Biochemist: The target is a DUF1667 domain-containing protein from Spirochaetota, possibly a single domain of it: MSEMICITCPLGCHLSIQRISETEISVTGNRCSRGETYAKEELLFPKRVVTTTCRAVGLPAGAQAASLYAPRRVPVRTADAFPKEKIPELLKLAANLEVTLPVRRGEVLVRDALGTGIDLVATRTISCGEPS

The starting binder is a nanobody, numbered sequentially along the chain: EVQLVESGGGLVQPGGSLRLSCAASDYTSSYYYMGWYRQAPGKGREFVAAIYIGDVTTYADSVKGRFTISRDNSKNTVYLQMNSLRAEDTAVYYCAAEDNYNRYDRYWGQGTQVTVSS

Predicted structure:
């Protein structure tokens, strides 16, 4: 059994939590339904900002795609906290994605990733031939 | 230049099935994203299903378990198998694609009508 404080209103109810299964919890101490909803969302639907890298490829015209001096990976992150349950699929997508250089910090690389409303964005500006 | 051509729409009874196809007519590179959206009369365009590079798929909650997206890379074609159709699925269905080279542009097809009616 665990405890948490509901922050959905000024009452600050002390919630008592009993996990029944991986998908089900029992919540007591809430004075309204928002306390139960709050506990279930925080404990059952976890979210995380995800950081990883994607393969970098250079511009095709006049550039060597496999130059030893060119960056091979573009650092990326989700623009907001991303549903934990979808992270394995996001990482598989990122592992297969090729990002054409140049890229600017904050540039959207995958719009509305996996239907979440959350973009995958570059975290650094990288020009062709520049080390990051 | 990419042109997307949808086919497979039509009239079907509730509980029936349809298979939509979308072919890229001058597709010469991999798309990281191909997907389906739909628009019912008087409503905004809504997401239905997508397939990403690496064969990662995702579906709108309203169609999970009934619709299946797939693709045939040898034919530059994405498919939407629609089973257990309901009146609420009636809409114009649009194919969409994005490639790695031109990340700011999404390509759209002309749309194909799906009507679920007895």
């Amino acid at each position: 059994m665990s405890e948490m404080i509901c922050i959905t209103c000024p009452l600050g109810c002390h919630l008592s939590i009993q996990r029944i299964s991986e998908t089900e919890i029992s919540v007591t101490g809430n004075r309204c339904s928002r306390g139960e909803t709050y506990a279930k969302e925080e404990l059952l639907f976890p979210k995380r900002v995800v950081t990883t890298t994607c393969r970098a490829v250079g511009l095709p015209a006049g550039a060597q795609a496999a130059s030893l001096y060119a960056p091979r990976r573009v650092p990326v992150r989700t623009a907001d906290a991303f549903p934990k349950e979808k992270i394995p699929e996001l990482l598989k997508l990122a592992a297969n994605l090729e990002v054409t250089l140049p890229v600017r910090r904050g540039e959207v690389l995958v719009r509305d990733a996996l239907g979440t409303g959350i973009d995958l964005v570059a975290t650094r500006t990288i020009s062709c031939g520049e080390p990051s | 230049e990419v042109q997307l051509v949808e086919s497979g729409g039509g009239l079907v009874q509730p509980g029936g099935s349809l298979r939509l196809s979308c072919a890229a007519s001058d597709y010469t590179s991999s798309y990281y994203y191909m997907g389906w959206y739909r628009q019912a009369p008087g409503k905004g365009r809504e997401f239905v299903a997508a397939i990403y590079i690496g064969d990662v798929t995702t579906y709108a909650d309203s169609v999970k378990g009934r619709f299946t997206i797939s693709r045939d890379n040898s034919k530059n074609t994405v498919y939407l198998q629609m089973n257990s159709l309901r009146a609420e699925d009636t809409a114009v269905y649009y194919c969409a694609a994005e490639d790695n080279y031109n990340r700011y542009d999404r390509y759209w097809g002309q749309g194909t009508q799906v009507t679920v009616s007895s």

Where does it sit?

Structural biologist: On a target surface made of a helix carrying Glu89, Lys92, Leu93 and Asn96, a short strand from Glu98 to Thr100, and adjoining loops. Those loops mix hydrophobic residues, such as Leu97, Val108, Val110 and Leu114, with the charged Glu107 and Arg111. All structures and binding effects here are predictions, so experiments might show something different.

Biochemist: What does R103M do in the binder's CDR3?

Structural biologist: Predicted binding is weaker. Arg103 forms a salt bridge with target Glu107, hydrogen bonds to the Thr100 backbone and rests against Leu109. With methionine, the binder has no reliable placement, probably because this long but neutral side chain cannot replace the polar contacts.

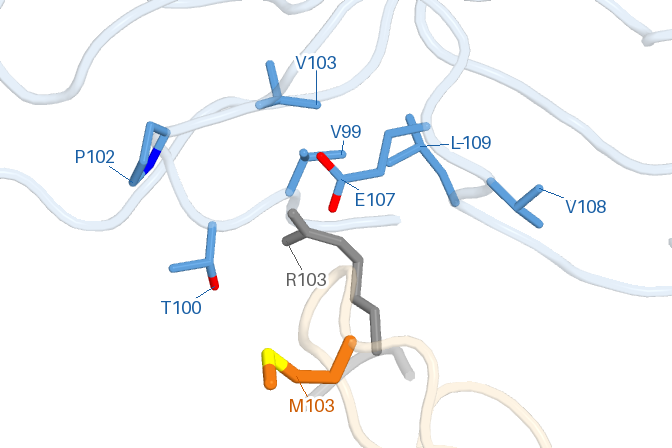
R103M, with the old side chain gray, the new one orange and target residues, including Thr100, Glu107 and Leu109, blue. Dashes in these pictures mark polar contacts in a single prediction; the discussion ignores those that don't recur across predictions.

Biochemist: And Y52A, in CDR2?

Structural biologist: That candidate comes out behind the starting design in the prediction. Tyr52 lies against target Leu93 and Leu114 and hydrogen bonds to the Leu114 backbone. Alanine has neither ring nor hydroxyl, and the binding position becomes uncertain.

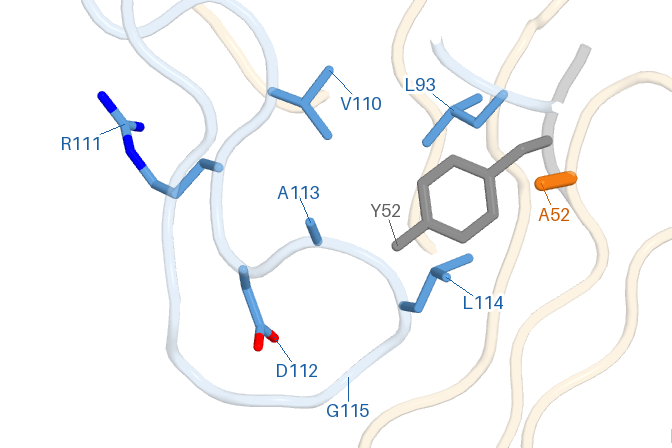
Y52A beside target Leu93, Val110 and Leu114.

Biochemist: What about I53V, next door?

Structural biologist: Predicted affinity increases, making this the current lead. Valine is one carbon smaller but touches the same target residues, Asn96 and Leu97, so the contacts don't explain the gain.

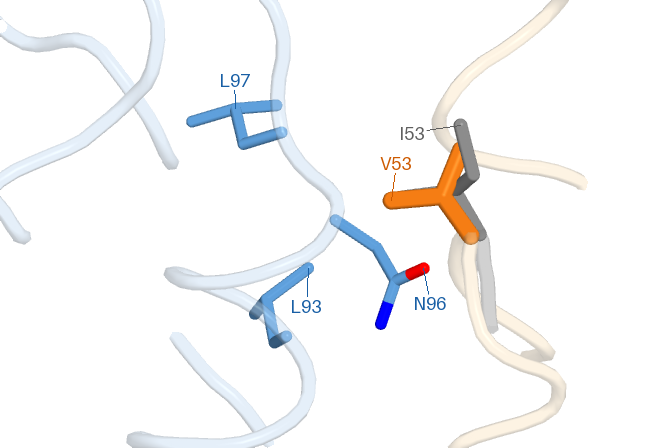
I53V with target Leu93, Asn96 and Leu97.

Biochemist: With Val53 carried forward, how does Y52F fare?

Structural biologist: The modelled interaction gets much weaker, and no convincing arrangement emerges. Phenylalanine keeps the ring and lacks only the hydroxyl, which suggests that the hydrogen bond to the target's Leu114 backbone matters greatly.

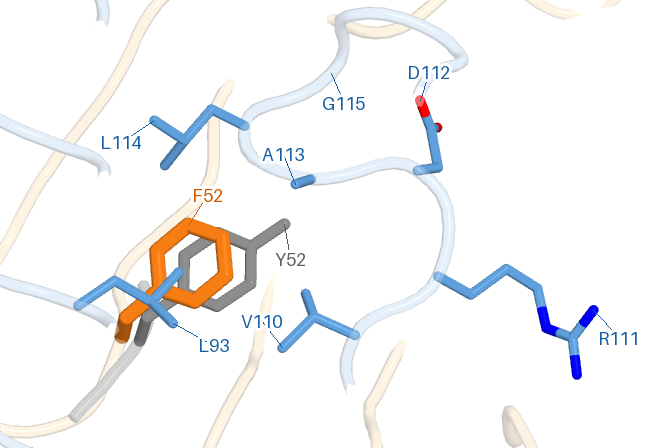
Y52F near target Leu93, Ala113 and Leu114.

Biochemist: And Y52R at the same position?

Structural biologist: It falls far behind the current lead in the prediction, with no dependable placement. Arginine can donate hydrogen bonds, but a flexible, charged chain is probably a poor substitute for a ring lying against target Leu93 and Leu114.

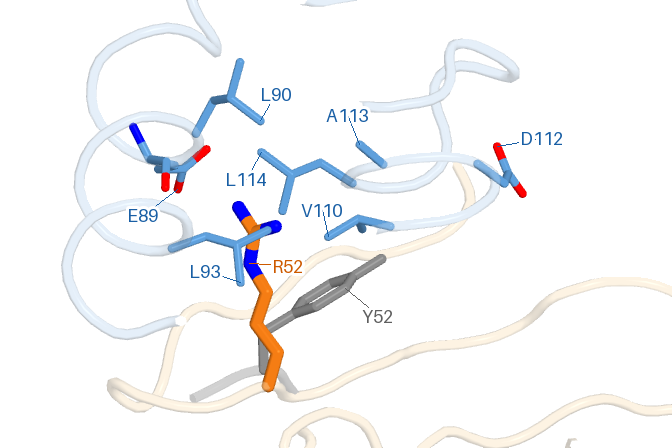
Y52R laid onto the earlier design's pose, with target Glu89, Leu93 and Leu114.

Biochemist: Further along CDR2, what does T57V do?

Structural biologist: Predicted binding is essentially unchanged, so the current lead stays. Neither threonine nor the similarly shaped, nonpolar valine keeps up any contact with the target.

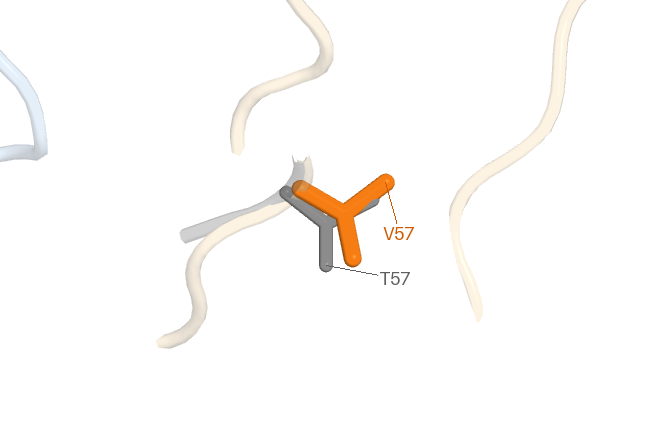
T57V, with no target residue close enough to draw.

Biochemist: What if the mutation is T57N?

Structural biologist: It comes out about level in the prediction and isn't kept. Asparagine also makes no lasting target contact, which plausibly explains why polarity matters so little here.

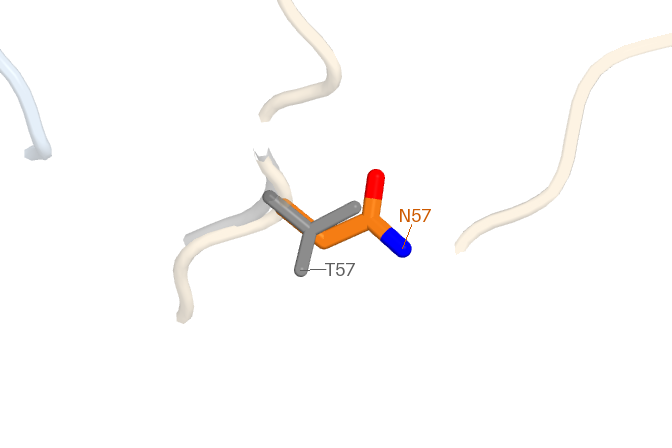
T57N, with no target residue within drawing distance.

Biochemist: Back at binder position 52, how about Y52L?

Structural biologist: Predicted affinity decreases sharply, and the complex is poorly defined. Leucine is hydrophobic like the target's Leu93 and Leu114, but its side chain cannot make tyrosine's hydrogen bond. Hydrophobicity alone appears insufficient.

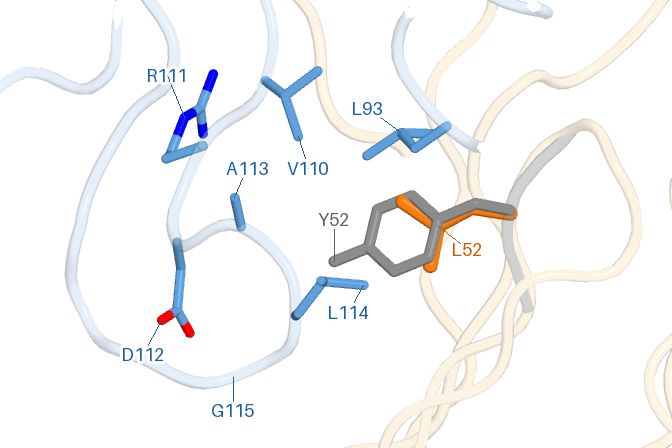
Y52L alongside target Leu93, Val110 and Leu114.

Biochemist: What happens with R103I in CDR3?

Structural biologist: Predicted binding is far weaker. In the current lead, Arg103 hydrogen bonds to the backbones of target Thr100 and Pro102, pairs with Glu107 and touches Leu109. Isoleucine's side chain could offer only packing, and the binder finds no clear position.

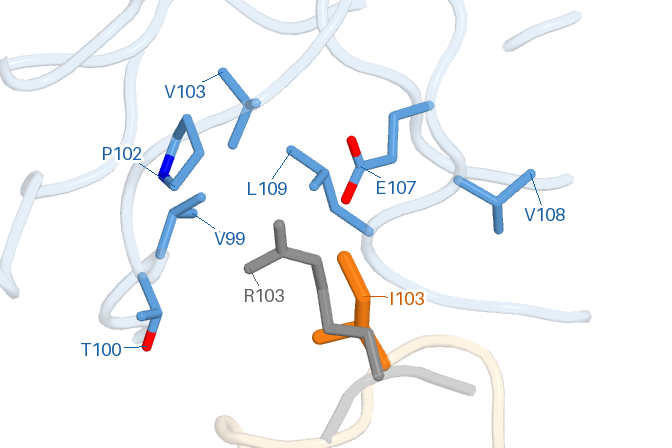
R103I with target Thr100, Pro102, Glu107 and Leu109.

Biochemist: And R103S?

Structural biologist: The modelled interaction gets weaker. Serine is polar but presumably too short to reach arginine's partners, and it makes no persistent contact. Binder Tyr104 picks up packing against target Arg111, without making up the loss.

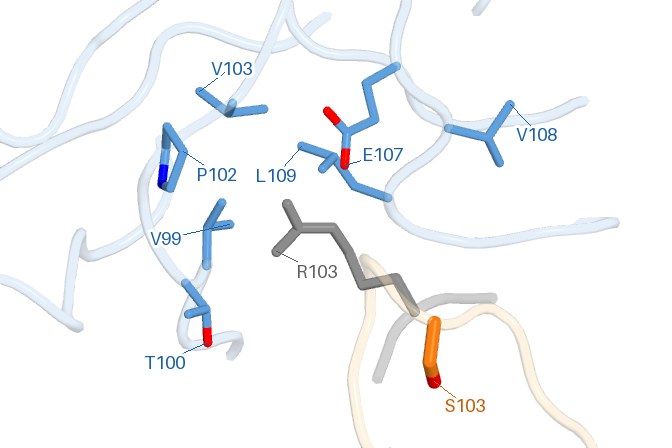
R103S near target Thr100, Pro102 and Glu107.

Biochemist: How does V56I in CDR2 compare?

Structural biologist: It comes out behind in the prediction. Isoleucine meets target Glu89, Lys92 and Leu93 just as valine does, but binder Thr58 loses its packing against target Leu114 and its hydrogen bond to that residue's backbone. The extra bulk may nudge the loop out of place.

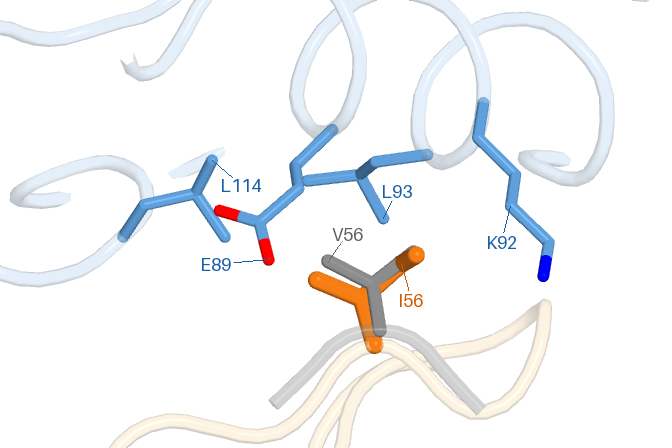
V56I with target Glu89, Lys92, Leu93 and Leu114.

Biochemist: What does R103M do now that Val53 is present?

Structural biologist: Predicted affinity decreases steeply against the current lead. Arginine's links to target Glu107, Thr100 and Pro102 are removed, and placement is again uncertain. Methionine seems no substitute in either background.

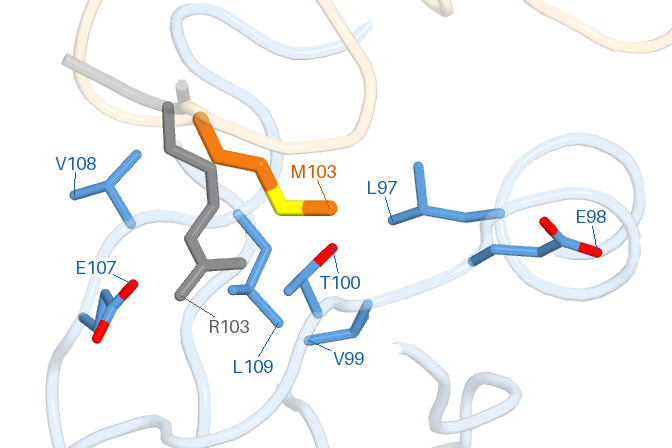
R103M beside target Thr100, Glu107 and Leu109.

Biochemist: And its neighbour, with Y104L?

Structural biologist: Predicted binding is stronger, and this candidate becomes the current lead. Tyr104 only grazes target Glu107, whereas Leu104 nestles against Val108 and Arg111 and hydrogen bonds to Arg111 through its own backbone. The smaller side chain may let CDR3 settle closer, against the valine and arginine's hydrocarbon stem. The gain comes even though binder Thr58 loses its hydrogen bond to the target's Leu114 backbone.

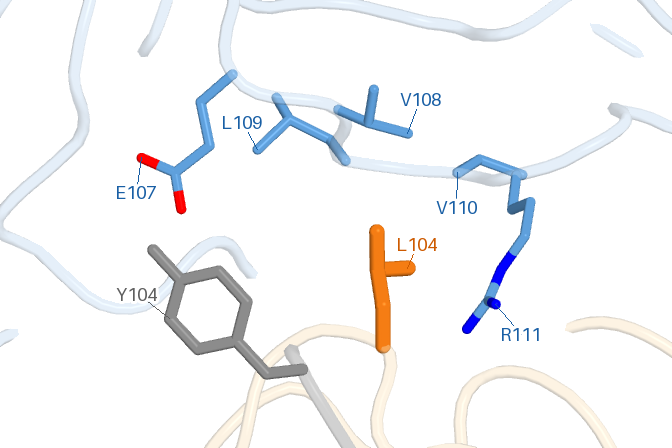
Y104L with target Glu107, Val108 and Arg111.

Biochemist: On top of Val53 and Leu104, what does N100K do in CDR3?

Structural biologist: The modelled interaction gets much weaker. Binder Asn100 hydrogen bonds to the backbone of target Glu98, while its own backbone bonds to target Thr100. Lysine trades both for a salt bridge with that glutamate. Binder Tyr32 also loses contact with target Val110, and binder Val53 with target Leu97. A new charge pair apparently cannot repay the lost backbone bonds and packing.

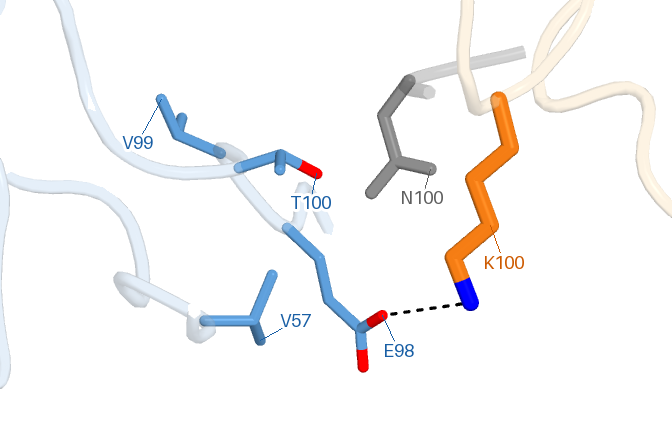
N100K near target Glu98, Val99 and Thr100.

Biochemist: What about Y32G, in CDR1?

Structural biologist: Predicted affinity decreases. Tyr32 covers target Leu97 and Val110, while glycine holds no contact, and the binder shifts. Its framework Tyr37 gains a hydrogen bond to target Asp112, and its Phe47 meets target Leu114 and Gly115. Meanwhile, binder Tyr52 loses both its bond and its packing to Leu114, and binder Val53 leaves target Asn96. The Tyr32 ring probably helps set the whole orientation.

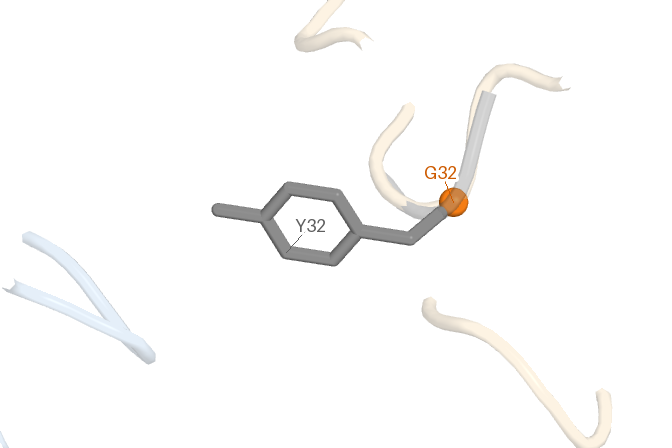
Y32G, with the old binder laid onto the new pose and no target residue close enough to draw.

Biochemist: How does G54D in CDR2 turn out?

Structural biologist: Far behind in the prediction, without a trustworthy binding position. The Gly54 backbone hydrogen bonds to target Lys92. Aspartate could in principle pair with that lysine, but adding a side chain may crowd the site or strain a turn that needs glycine.

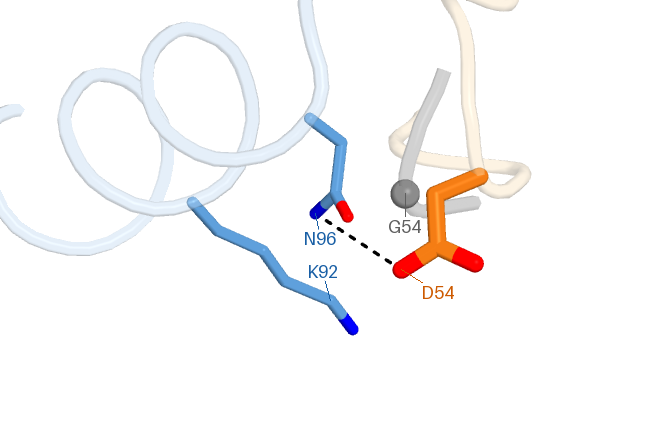
G54D with target Lys92 and Asn96.

Biochemist: And T58L, in the same loop?

Structural biologist: The modelled interaction gets stronger, and the mutation is kept. In the current lead, Thr58 merely brushes target Leu114. Leucine packs against it, probably helped by its longer hydrophobic reach. That seems to outweigh two lost contacts, binder Val56 with target Leu93 and binder Arg103 with target Leu109.

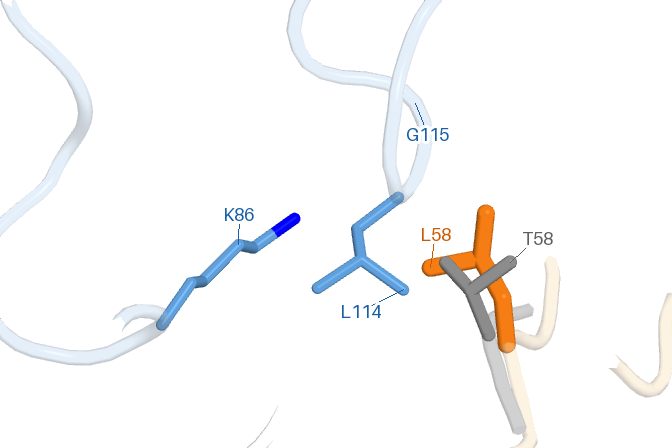
T58L beside target Lys86, Leu114 and Gly115.

Biochemist: Which candidate is best overall?

Structural biologist: The one combining I53V, Y104L and T58L. Its predicted binding is much stronger than the starting design's, though confidence in the modelled interface is moderate. Its sequence is: EVQLVESGGGLVQPGGSLRLSCAASDYTSSYYYMGWYRQAPGKGREFVAAIYVGDVTLYADSVKGRFTISRDNSKNTVYLQMNSLRAEDTAVYYCAAEDNYNRLDRYWGQGTQVTVSS

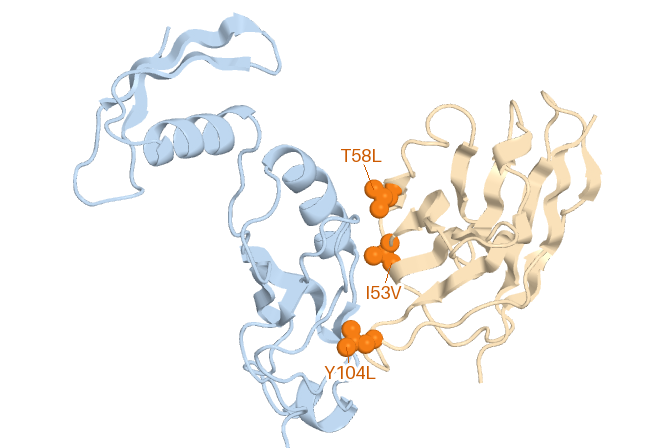
The final complex, with the target pale blue, the binder pale orange and the side chains changed by I53V, Y104L and T58L as orange spheres.

Biochemist: So what does this target want from a binder?

Structural biologist: The predictions favor precise polar anchors surrounded by well-fitted hydrophobic packing. The binder's anchors are Tyr52, with ring and hydroxyl at target Leu114; Arg103, reaching target Glu107 and the Thr100 backbone; and Asn100, bonding to the target strand. Binder Glu98 also pairs with target Arg111, though no mutation tests it.

For packing, they favor binder Tyr32 over target Leu97 and Val110, compact valines at binder positions 53 and 56 along the helix, and leucines at 58 and 104 to reach target Leu114 and Val108, respectively. Binder position 57 tolerates both substitutions tried.

They argue against replacing the binder's Tyr52 or Arg103, stripping the ring from 32, enlarging 56, or putting aspartate at 54 or lysine at 100, even with an opposite charge nearby on the target.